Client: The target is a Listeria/Bacterioides repeat-containing protein from Treponema, possibly one domain of it.

Target sequence: MTGDDSKTIEYKLSFSANGGTGEMESITKEENEKINLPAVKFSRTGFEFLNWNTVADGSGTSYADSAEFIFNADTTLHAQWKEKKAAPSNPENPTQPQNP

Starting minibinder: SIRMKKMEVESKANNLITTLKQGKLDEDVLEKMIKNLMKASYDLVKEAGSKEVFLFVLKNMDRIKKSMKKLKVSSKIFDKHMKEFLKAVKKLQ

In silico complex, binder last:
Amino acid sequence: MTGDDSKTIEYKLSFSANGGTGEMESITKEENEKINLPAVKFSRTGFEFLNWNTVADGSGTSYADSAEFIFNADTTLHAQWKEKKAAPSNPENPTQPQNP
Amino acid sequence: SIRMKKMEVESKANNLITTLKQGKLDEDVLEKMIKNLMKASYDLVKEAGSKEVFLFVLKNMDRIKKSMKKLKVSSKIFDKHMKEFLKAVKKLQ
Repeated sequence: MTGDDSKTIEYKLSFSANGGTGEMESITKEENEKINLPAVKFSRTGFEFLNWNTVADGSGTSYADSAEFIFNADTTLHAQWKEKKAAPSNPENPTQPQNP
Repeated sequence: SIRMKKMEVESKANNLITTLKQGKLDEDVLEKMIKNLMKASYDLVKEAGSKEVFLFVLKNMDRIKKSMKKLKVSSKIFDKHMKEFLKAVKKLQ
């Protein structure tokens, strides 16, 4: 018969590539709504995606790829990147003489 | 609110378990996630002040420990922070 529309507060979730490239649309949901984060669409040459963080330098709250997220404030999640290592080798040990 | 803080604790526990299952996280990030869970749990227990809420928190901690055992991940860092959490909660009484 009658609806209760007391839930009018919405929060915006935004995504920052934090040194990567690509685009991810923001998501707006009502207060206390819970989602799973969309799969990351950012990339960064020479790096692999680790997780999200509420602070660009990684000092805030971490979220795994596709983690649960609760809308309780406007939030920006910043991609966290780990540098890919070169192929495993022992560069400080010259065990292979070069022969021009 | 207490309901909100309960949702936050449960989601942090779920996310920690998801992170353990993915296996691509270093110990420093894992420890920060554990610390954040313990802080959220402490704030919830402090606000609620009830045995029911405390048991809700302990249930979530147990879920994490069971996950670590199943995944054969060391629980030493988790146990350290769990001990500190329990000590801090005891002082609230």

Consultant: All structures and effects on binding here are computed, not measured.

Client: The first design changes the binder by Ser11Val, Val45Ile and Met82Lys. What happens?

Consultant: Ser11, on helix 1, hydrogen-bonds to target Glu68 and rests against Ile70; the other two have no lasting target contact. The design ranks higher, and all three swaps carry forward. Val11 gives up the hydrogen bond but sits against target Lys34, Glu68 and Ile70. Nonpolar packing may suit this spot, though the credit cannot be assigned to one swap.

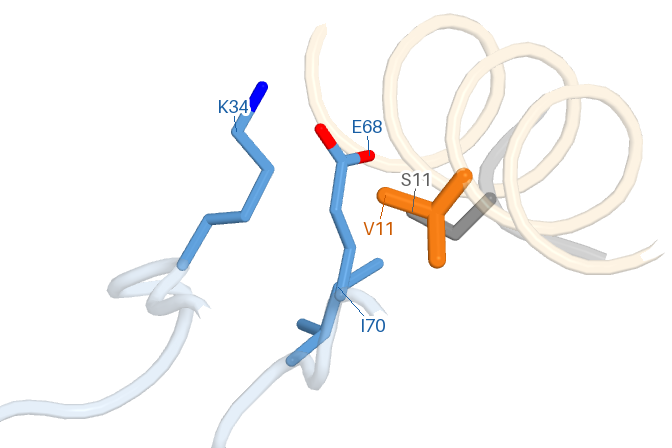
Ser11Val, with the old side chain gray, the new one orange, and target Lys34, Glu68 and Ile70 blue. The close-ups each come from a single predicted structure, whose polar contacts are dashed; the description keeps to bonds found in a majority of the models.

Client: What about adding Met33Phe and Met61Leu?

Consultant: Met33, on binder helix 2, grazes target Ser62, while Met61, on helix 3, has no stable target contact. Predicted binding is reduced, so the pair is dropped. Phe33 does lie against target Ser62 and Tyr63, and Leu61 stays out of contact, so the contacts don't explain the decline.

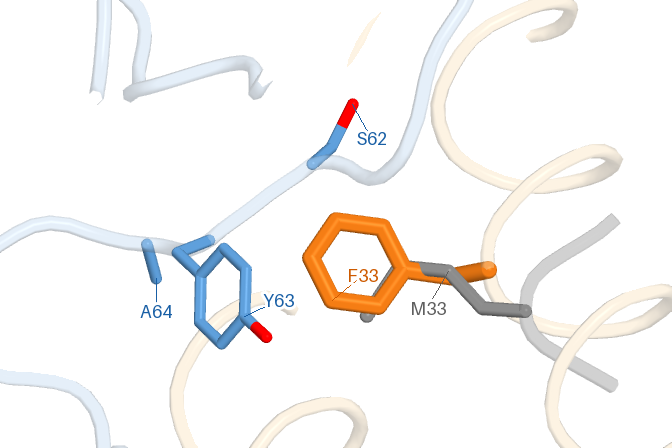
Met33Phe beside target Ser62, Tyr63 and Ala64.

Client: And Met33Phe with Glu8Leu?

Consultant: Glu8, on helix 1, brushes target Ile70 and Asn72, as Met33 does Ser62. This is a better predicted binder and becomes the best design so far. Leu8 remains peripheral, but Phe33 covers target Asn51, Ser62, Tyr63 and Ala64, a patch that plausibly suits a flat ring. Binder Asn15 trades packing against target Glu68 for Tyr63 and gains a hydrogen bond to the Ala64 backbone. Binder Asp26 forms a salt bridge with target Lys82, while Val11 leaves target Lys34. Since the previous design also has Phe33, the accompanying swap appears to matter.

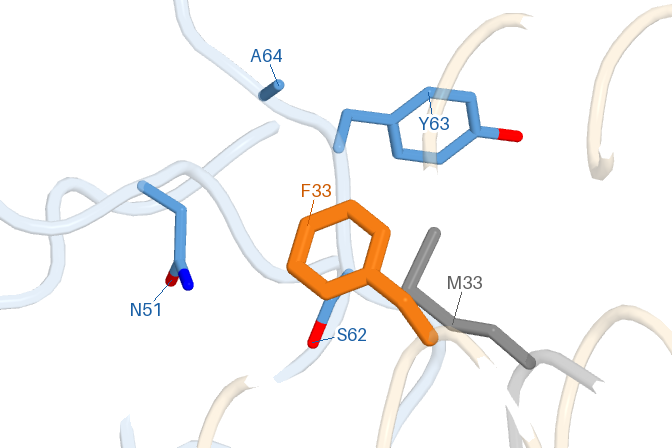
Met33Phe with target Asn51, Ser62, Tyr63 and Ala64.

Client: Building on that, what does Asp62Glu do?

Consultant: Binder Asp62, on helix 3, has no persistent target contact. The design ranks far lower. Glu62 makes none either, yet binder Asn15 loses its hold on target Tyr63 and the Ala64 backbone, and binder Thr18 leaves Ala64. The effect of the longer side chain seems indirect, and its cause is unclear.

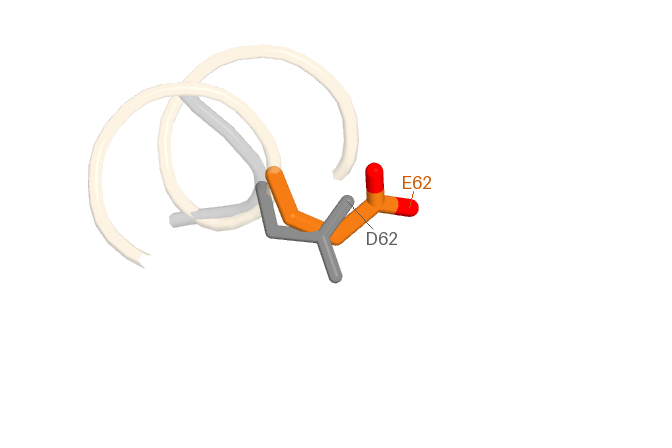
Asp62Glu, with no target residue near enough to draw.

Client: How do Met4Tyr, Lys12Thr and Val29Leu fare together?

Consultant: On helix 1, Met4 rests against target Asn32 and Ile70, and Lys12 skims Thr61 and Tyr63. Val29, on helix 2, meets target Leu50. The combination is predicted to bind much worse. Tyr4 contacts target Ile70 and Asn72, Thr12 has no regular partner, and Leu29 only brushes Leu50 and Asn51. Binder Asn15 and Gln22 lose their hydrogen bonds to the backbone of target Ala64 and Asp65, and Phe33 leaves Asn51. The new shapes may shift how the helices sit.

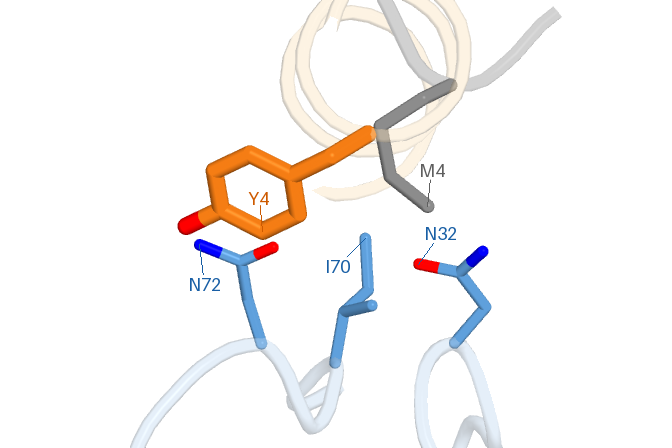
Met4Tyr near target Asn32, Ile70 and Asn72.

Client: What about Leu8Ile alone?

Consultant: Leu8 lightly touches target Ile70 and Asn72. The swap is expected to reduce affinity greatly. Ile8 grazes only Ile70. Binder Asn15 returns to packing against target Glu68, losing Tyr63 and the Ala64 hydrogen bond, and the Asp26 salt bridge disappears. Branching closer to the backbone may nudge helix 1 enough to disturb distant contacts.

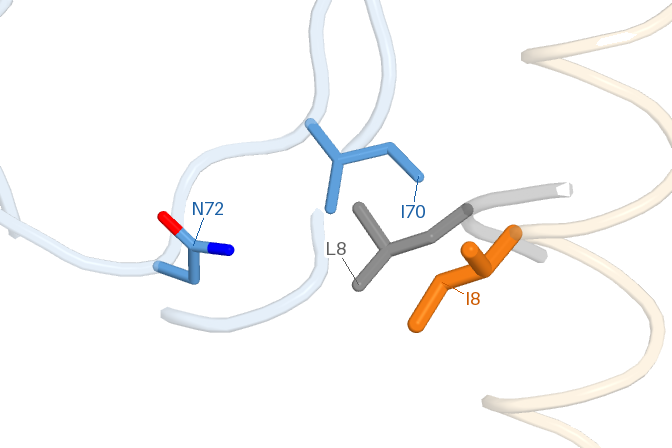
Leu8Ile beside target Ile70 and Asn72.

Client: Suppose the swaps are Leu8His, Lys12Leu and Asn15Tyr.

Consultant: Leu8 and Lys12 touch the target only lightly, whereas Asn15 lies against target Tyr63 and hydrogen-bonds to the backbone of Ala64 and Glu68. This ranks far below the best design so far. No reliable bound arrangement emerges, so new contacts are unknown. A bulky tyrosine probably cannot reproduce the small amide's hydrogen bonds, though the other swaps may contribute.

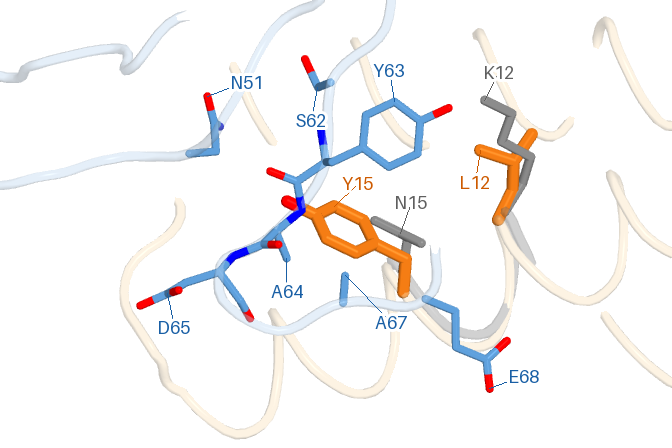
Asn15Tyr and Lys12Leu laid onto the earlier design's pose, near target Tyr63, Ala64 and Glu68.

Client: What does Lys32Phe do?

Consultant: Lys32, on helix 2, hydrogen-bonds to the backbone of target Gly58. Predicted binding is sharply reduced, and the binder's placement becomes uncertain. A phenyl ring cannot donate that hydrogen bond, which suggests this target loop favors a long polar partner.

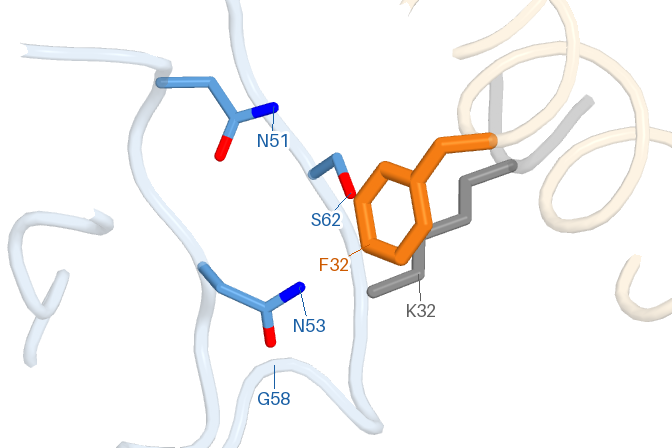
Lys32Phe with target Asn51, Asn53, Gly58 and Ser62.

Client: And Met4Thr, Asp26Tyr and Phe33Tyr?

Consultant: Met4 contacts target Asn32 and Ile70, Asp26 pairs with target Lys82 from a binder loop, and Phe33 covers the patch around target Tyr63. The result is a much poorer predicted binder, without a dependable model of the complex. Lost nonpolar reach at 4, lost charge at 26 and an added hydroxyl at 33 are all possible causes.

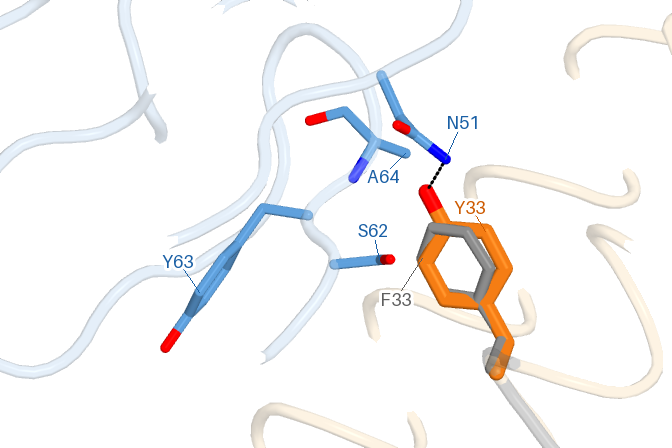
Phe33Tyr beside target Asn51, Ser62, Tyr63 and Ala64.

Client: How does Asn14Leu compare?

Consultant: Asn14, on helix 1, both leans on target Glu68 and hydrogen-bonds to it. The design ranks far lower and cannot be placed with confidence. Leucine is similar in size but offers a carboxylate no hydrogen bond, so polarity probably matters here.

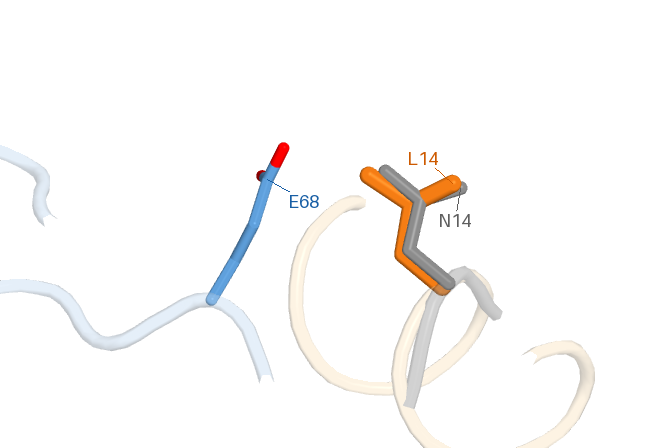
Asn14Leu next to target Glu68.

Client: What about Lys12Met by itself?

Consultant: Lys12 just reaches target Thr61 and Tyr63. Expected affinity falls steeply, and the bound geometry is unresolved. Such faint contacts don't explain this. Methionine, like the earlier threonine and leucine, removes a positive charge, which may matter against this acidic target.

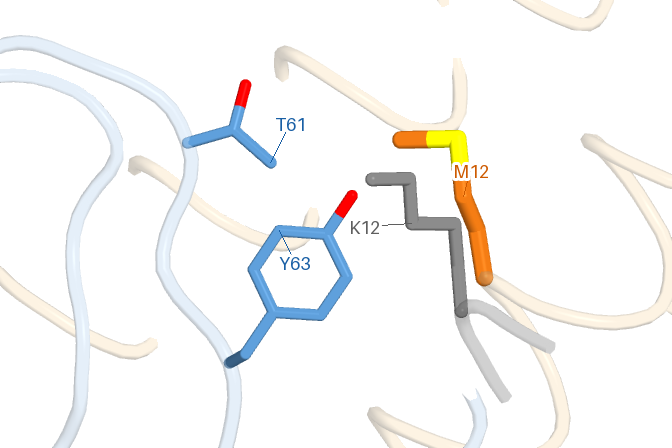
Lys12Met near target Thr61 and Tyr63.

Client: What comes of Asn14Ser, Asp26Glu and Phe33Tyr?

Consultant: The original residues engage target Glu68, Lys82 and the Tyr63 patch, respectively. This design is predicted to bind far worse, with no trustworthy placement. Each swap keeps the general chemistry but alters reach, so exact fit may count at one or more of these positions.

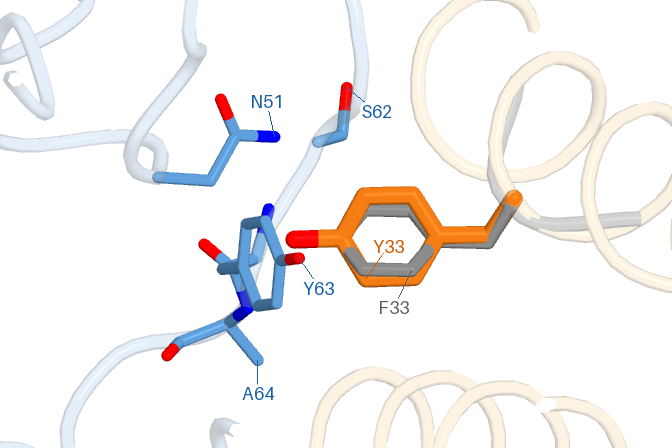
Phe33Tyr laid onto the earlier design's pose, with target Asn51, Ser62, Tyr63 and Ala64.

Client: And Val11Ala, Asn15Thr and Phe33Met?

Consultant: Val11 sits against target Glu68 and Ile70, Asn15 bonds to the target backbone, and Phe33 shares target Tyr63 with Asn15. Predicted binding is greatly reduced, and new contacts cannot be read reliably. Alanine offers less surface, threonine lacks the amide and methionine lacks the ring, so several contacts may suffer together.

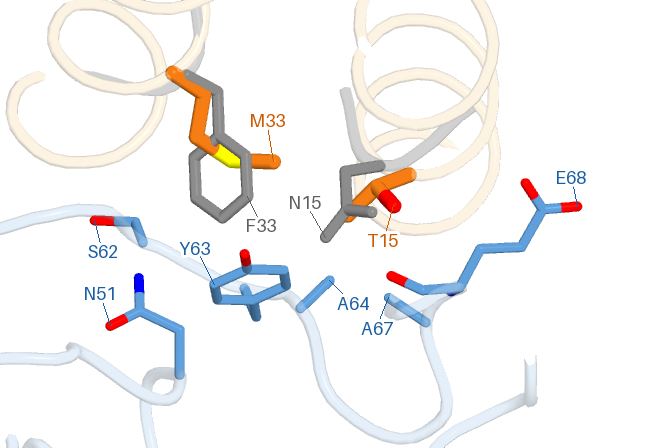
Asn15Thr and Phe33Met laid onto the earlier design's pose, near target Asn51, Tyr63, Ala64 and Glu68.

Client: How about Val11Phe, Asn15Asp and Gln22Arg?

Consultant: Along helix 1, Val11 meets target Glu68 and Ile70, Asn15 bonds to the backbone of Ala64 and Glu68, and Gln22 to that of Asp65. The design ranks much lower, leaving the complex in doubt. Phenylalanine may crowd its site, aspartate puts a negative charge near target Glu68, and arginine may overshoot the backbone. These effects cannot be separated.

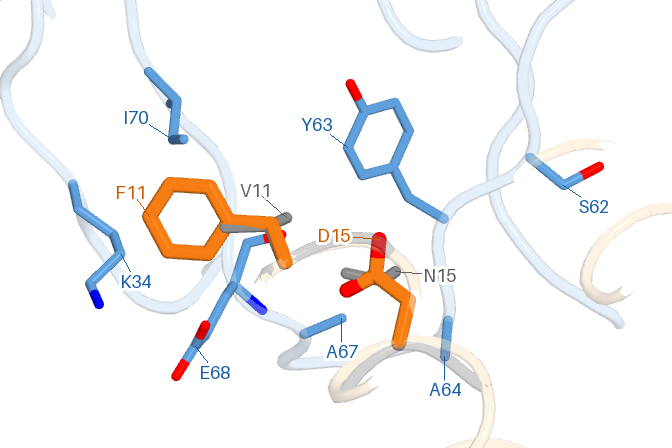
Val11Phe and Asn15Asp laid onto the earlier design's pose, near target Lys34, Tyr63, Glu68 and Ile70.

Client: What does Thr18Asp do?

Consultant: Thr18, on helix 1, rests on target Ala64. The swap is expected to reduce affinity substantially, and no clear binding mode remains. A likely reason is the cost of stripping water from a charged group beside alanine's methyl.

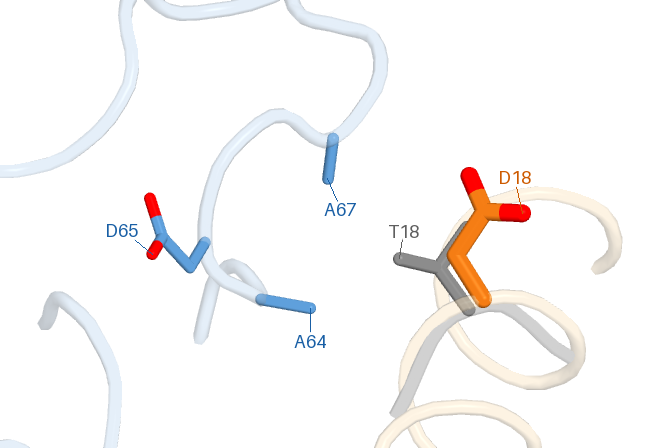
Thr18Asp laid onto the earlier design's pose, with target Ala64, Asp65 and Ala67.

Client: And Phe33Leu with Asn36Gly?

Consultant: Phe33 spans target Asn51 and Ser62 through Ala64, while Asn36, a turn further along, grazes Thr61 and Ser62. This is a far poorer predicted binder, with an uncertain position on the target. Leucine may cover the patch less fully, and glycine may loosen helix 2.

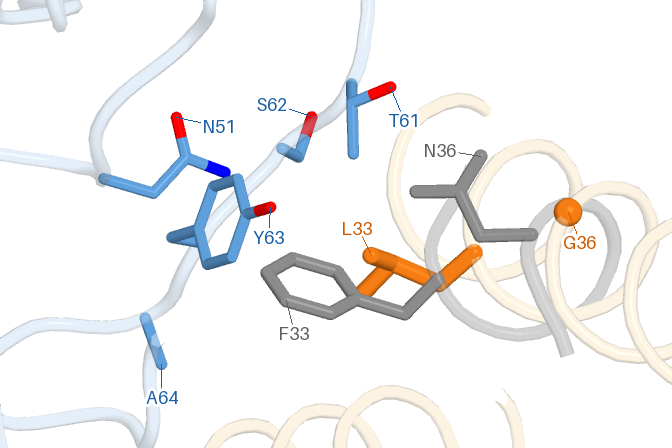
Phe33Leu and Asn36Gly with target Asn51, Thr61, Ser62, Tyr63 and Ala64.

Client: What about Val29Asp?

Consultant: Val29 makes a nonpolar contact with target Leu50. Predicted binding drops markedly, and there is no convincing bound structure. A carboxylate is probably a poor neighbor for that leucine.

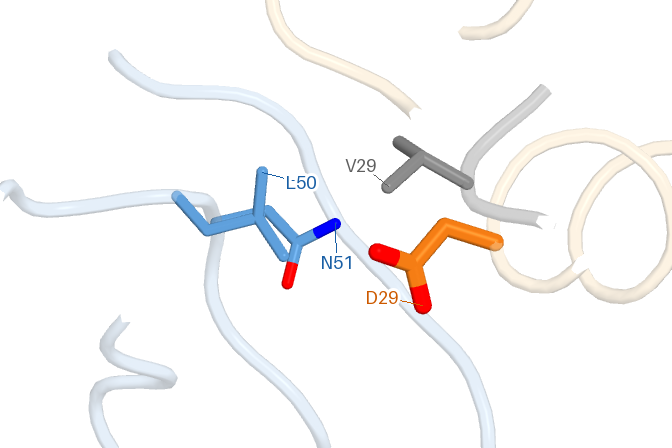
Val29Asp beside target Leu50 and Asn51.

Client: How does Thr19Phe fare?

Consultant: Thr19, on helix 1, makes glancing contact with target Ala64. The design is predicted to bind far better, and the swap is kept. Phe19 itself only brushes target Leu50, Asn51 and Ala64. Elsewhere, binder Thr18 gains packing against target Ala67 and binder Asn36 against Thr61, while Val29 loses its packing with Leu50. The ring may help the two helices settle onto the target, since its own light contacts hardly explain so large a gain.

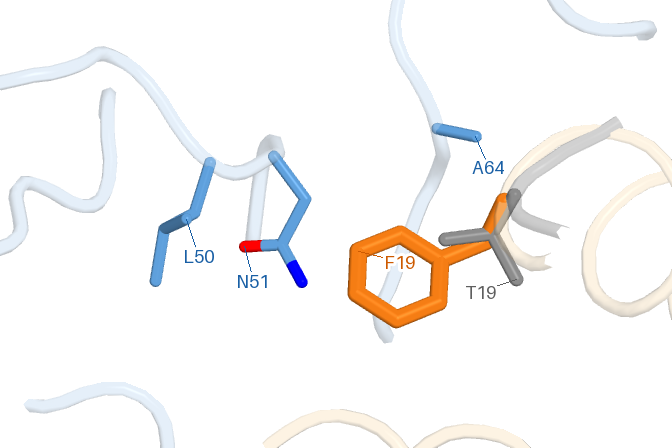
Thr19Phe near target Leu50, Asn51 and Ala64.

Client: Which design is best overall?

Consultant: That one, which ranks far above the start and carries Glu8Leu, Ser11Val, Thr19Phe, Met33Phe, Val45Ile and Met82Lys.

Final sequence: SIRMKKMLVEVKANNLITFLKQGKLDEDVLEKFIKNLMKASYDLIKEAGSKEVFLFVLKNMDRIKKSMKKLKVSSKIFDKHKKEFLKAVKKLQ

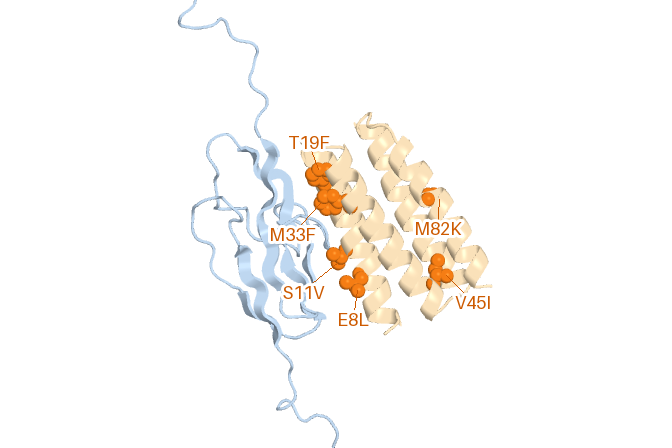
The final complex, with the target pale blue, the binder pale orange and side chains that differ from the start as orange spheres.

Client: What does this target want from a binder?

Consultant: The predictions favor nonpolar packing combined with well-placed hydrogen bonds, mostly to the target's backbone. On binder helix 1, that means hydrophobic Met4, Met7 and Val11 around target Ile70, and uncharged Thr18 against Ala64 and Ala67. Amides supply the hydrogen bonds: Asn14 to target Glu68, Asn15 to the backbone of Ala64 and Glu68, and Gln22 to that of Asp65.

In the binder's loop, Lys24 lies along target Glu48 and Leu50 and bonds to the Phe49 backbone, while acidic Asp26 pairs with target Lys82. On helix 2, the favored set is Lys32 reaching the target's Gly58 backbone, aromatic Phe33 over Asn51 and Ser62 through Ala64, and Asn36 meeting Thr61 and the Ser62 backbone. At the binder's margins, single swaps favor phenylalanine over threonine at 19, leucine over isoleucine at 8, and lysine over methionine at 12.

The predictions argue against aspartate at binder positions 18 and 29, and against nonpolar replacements for Asn14 or Lys32. Replacing Asn15, Asp26 or Phe33 also looks risky, although that evidence comes only from combined swaps. Even a mild change off the interface, such as Asp62Glu, can greatly reduce predicted binding.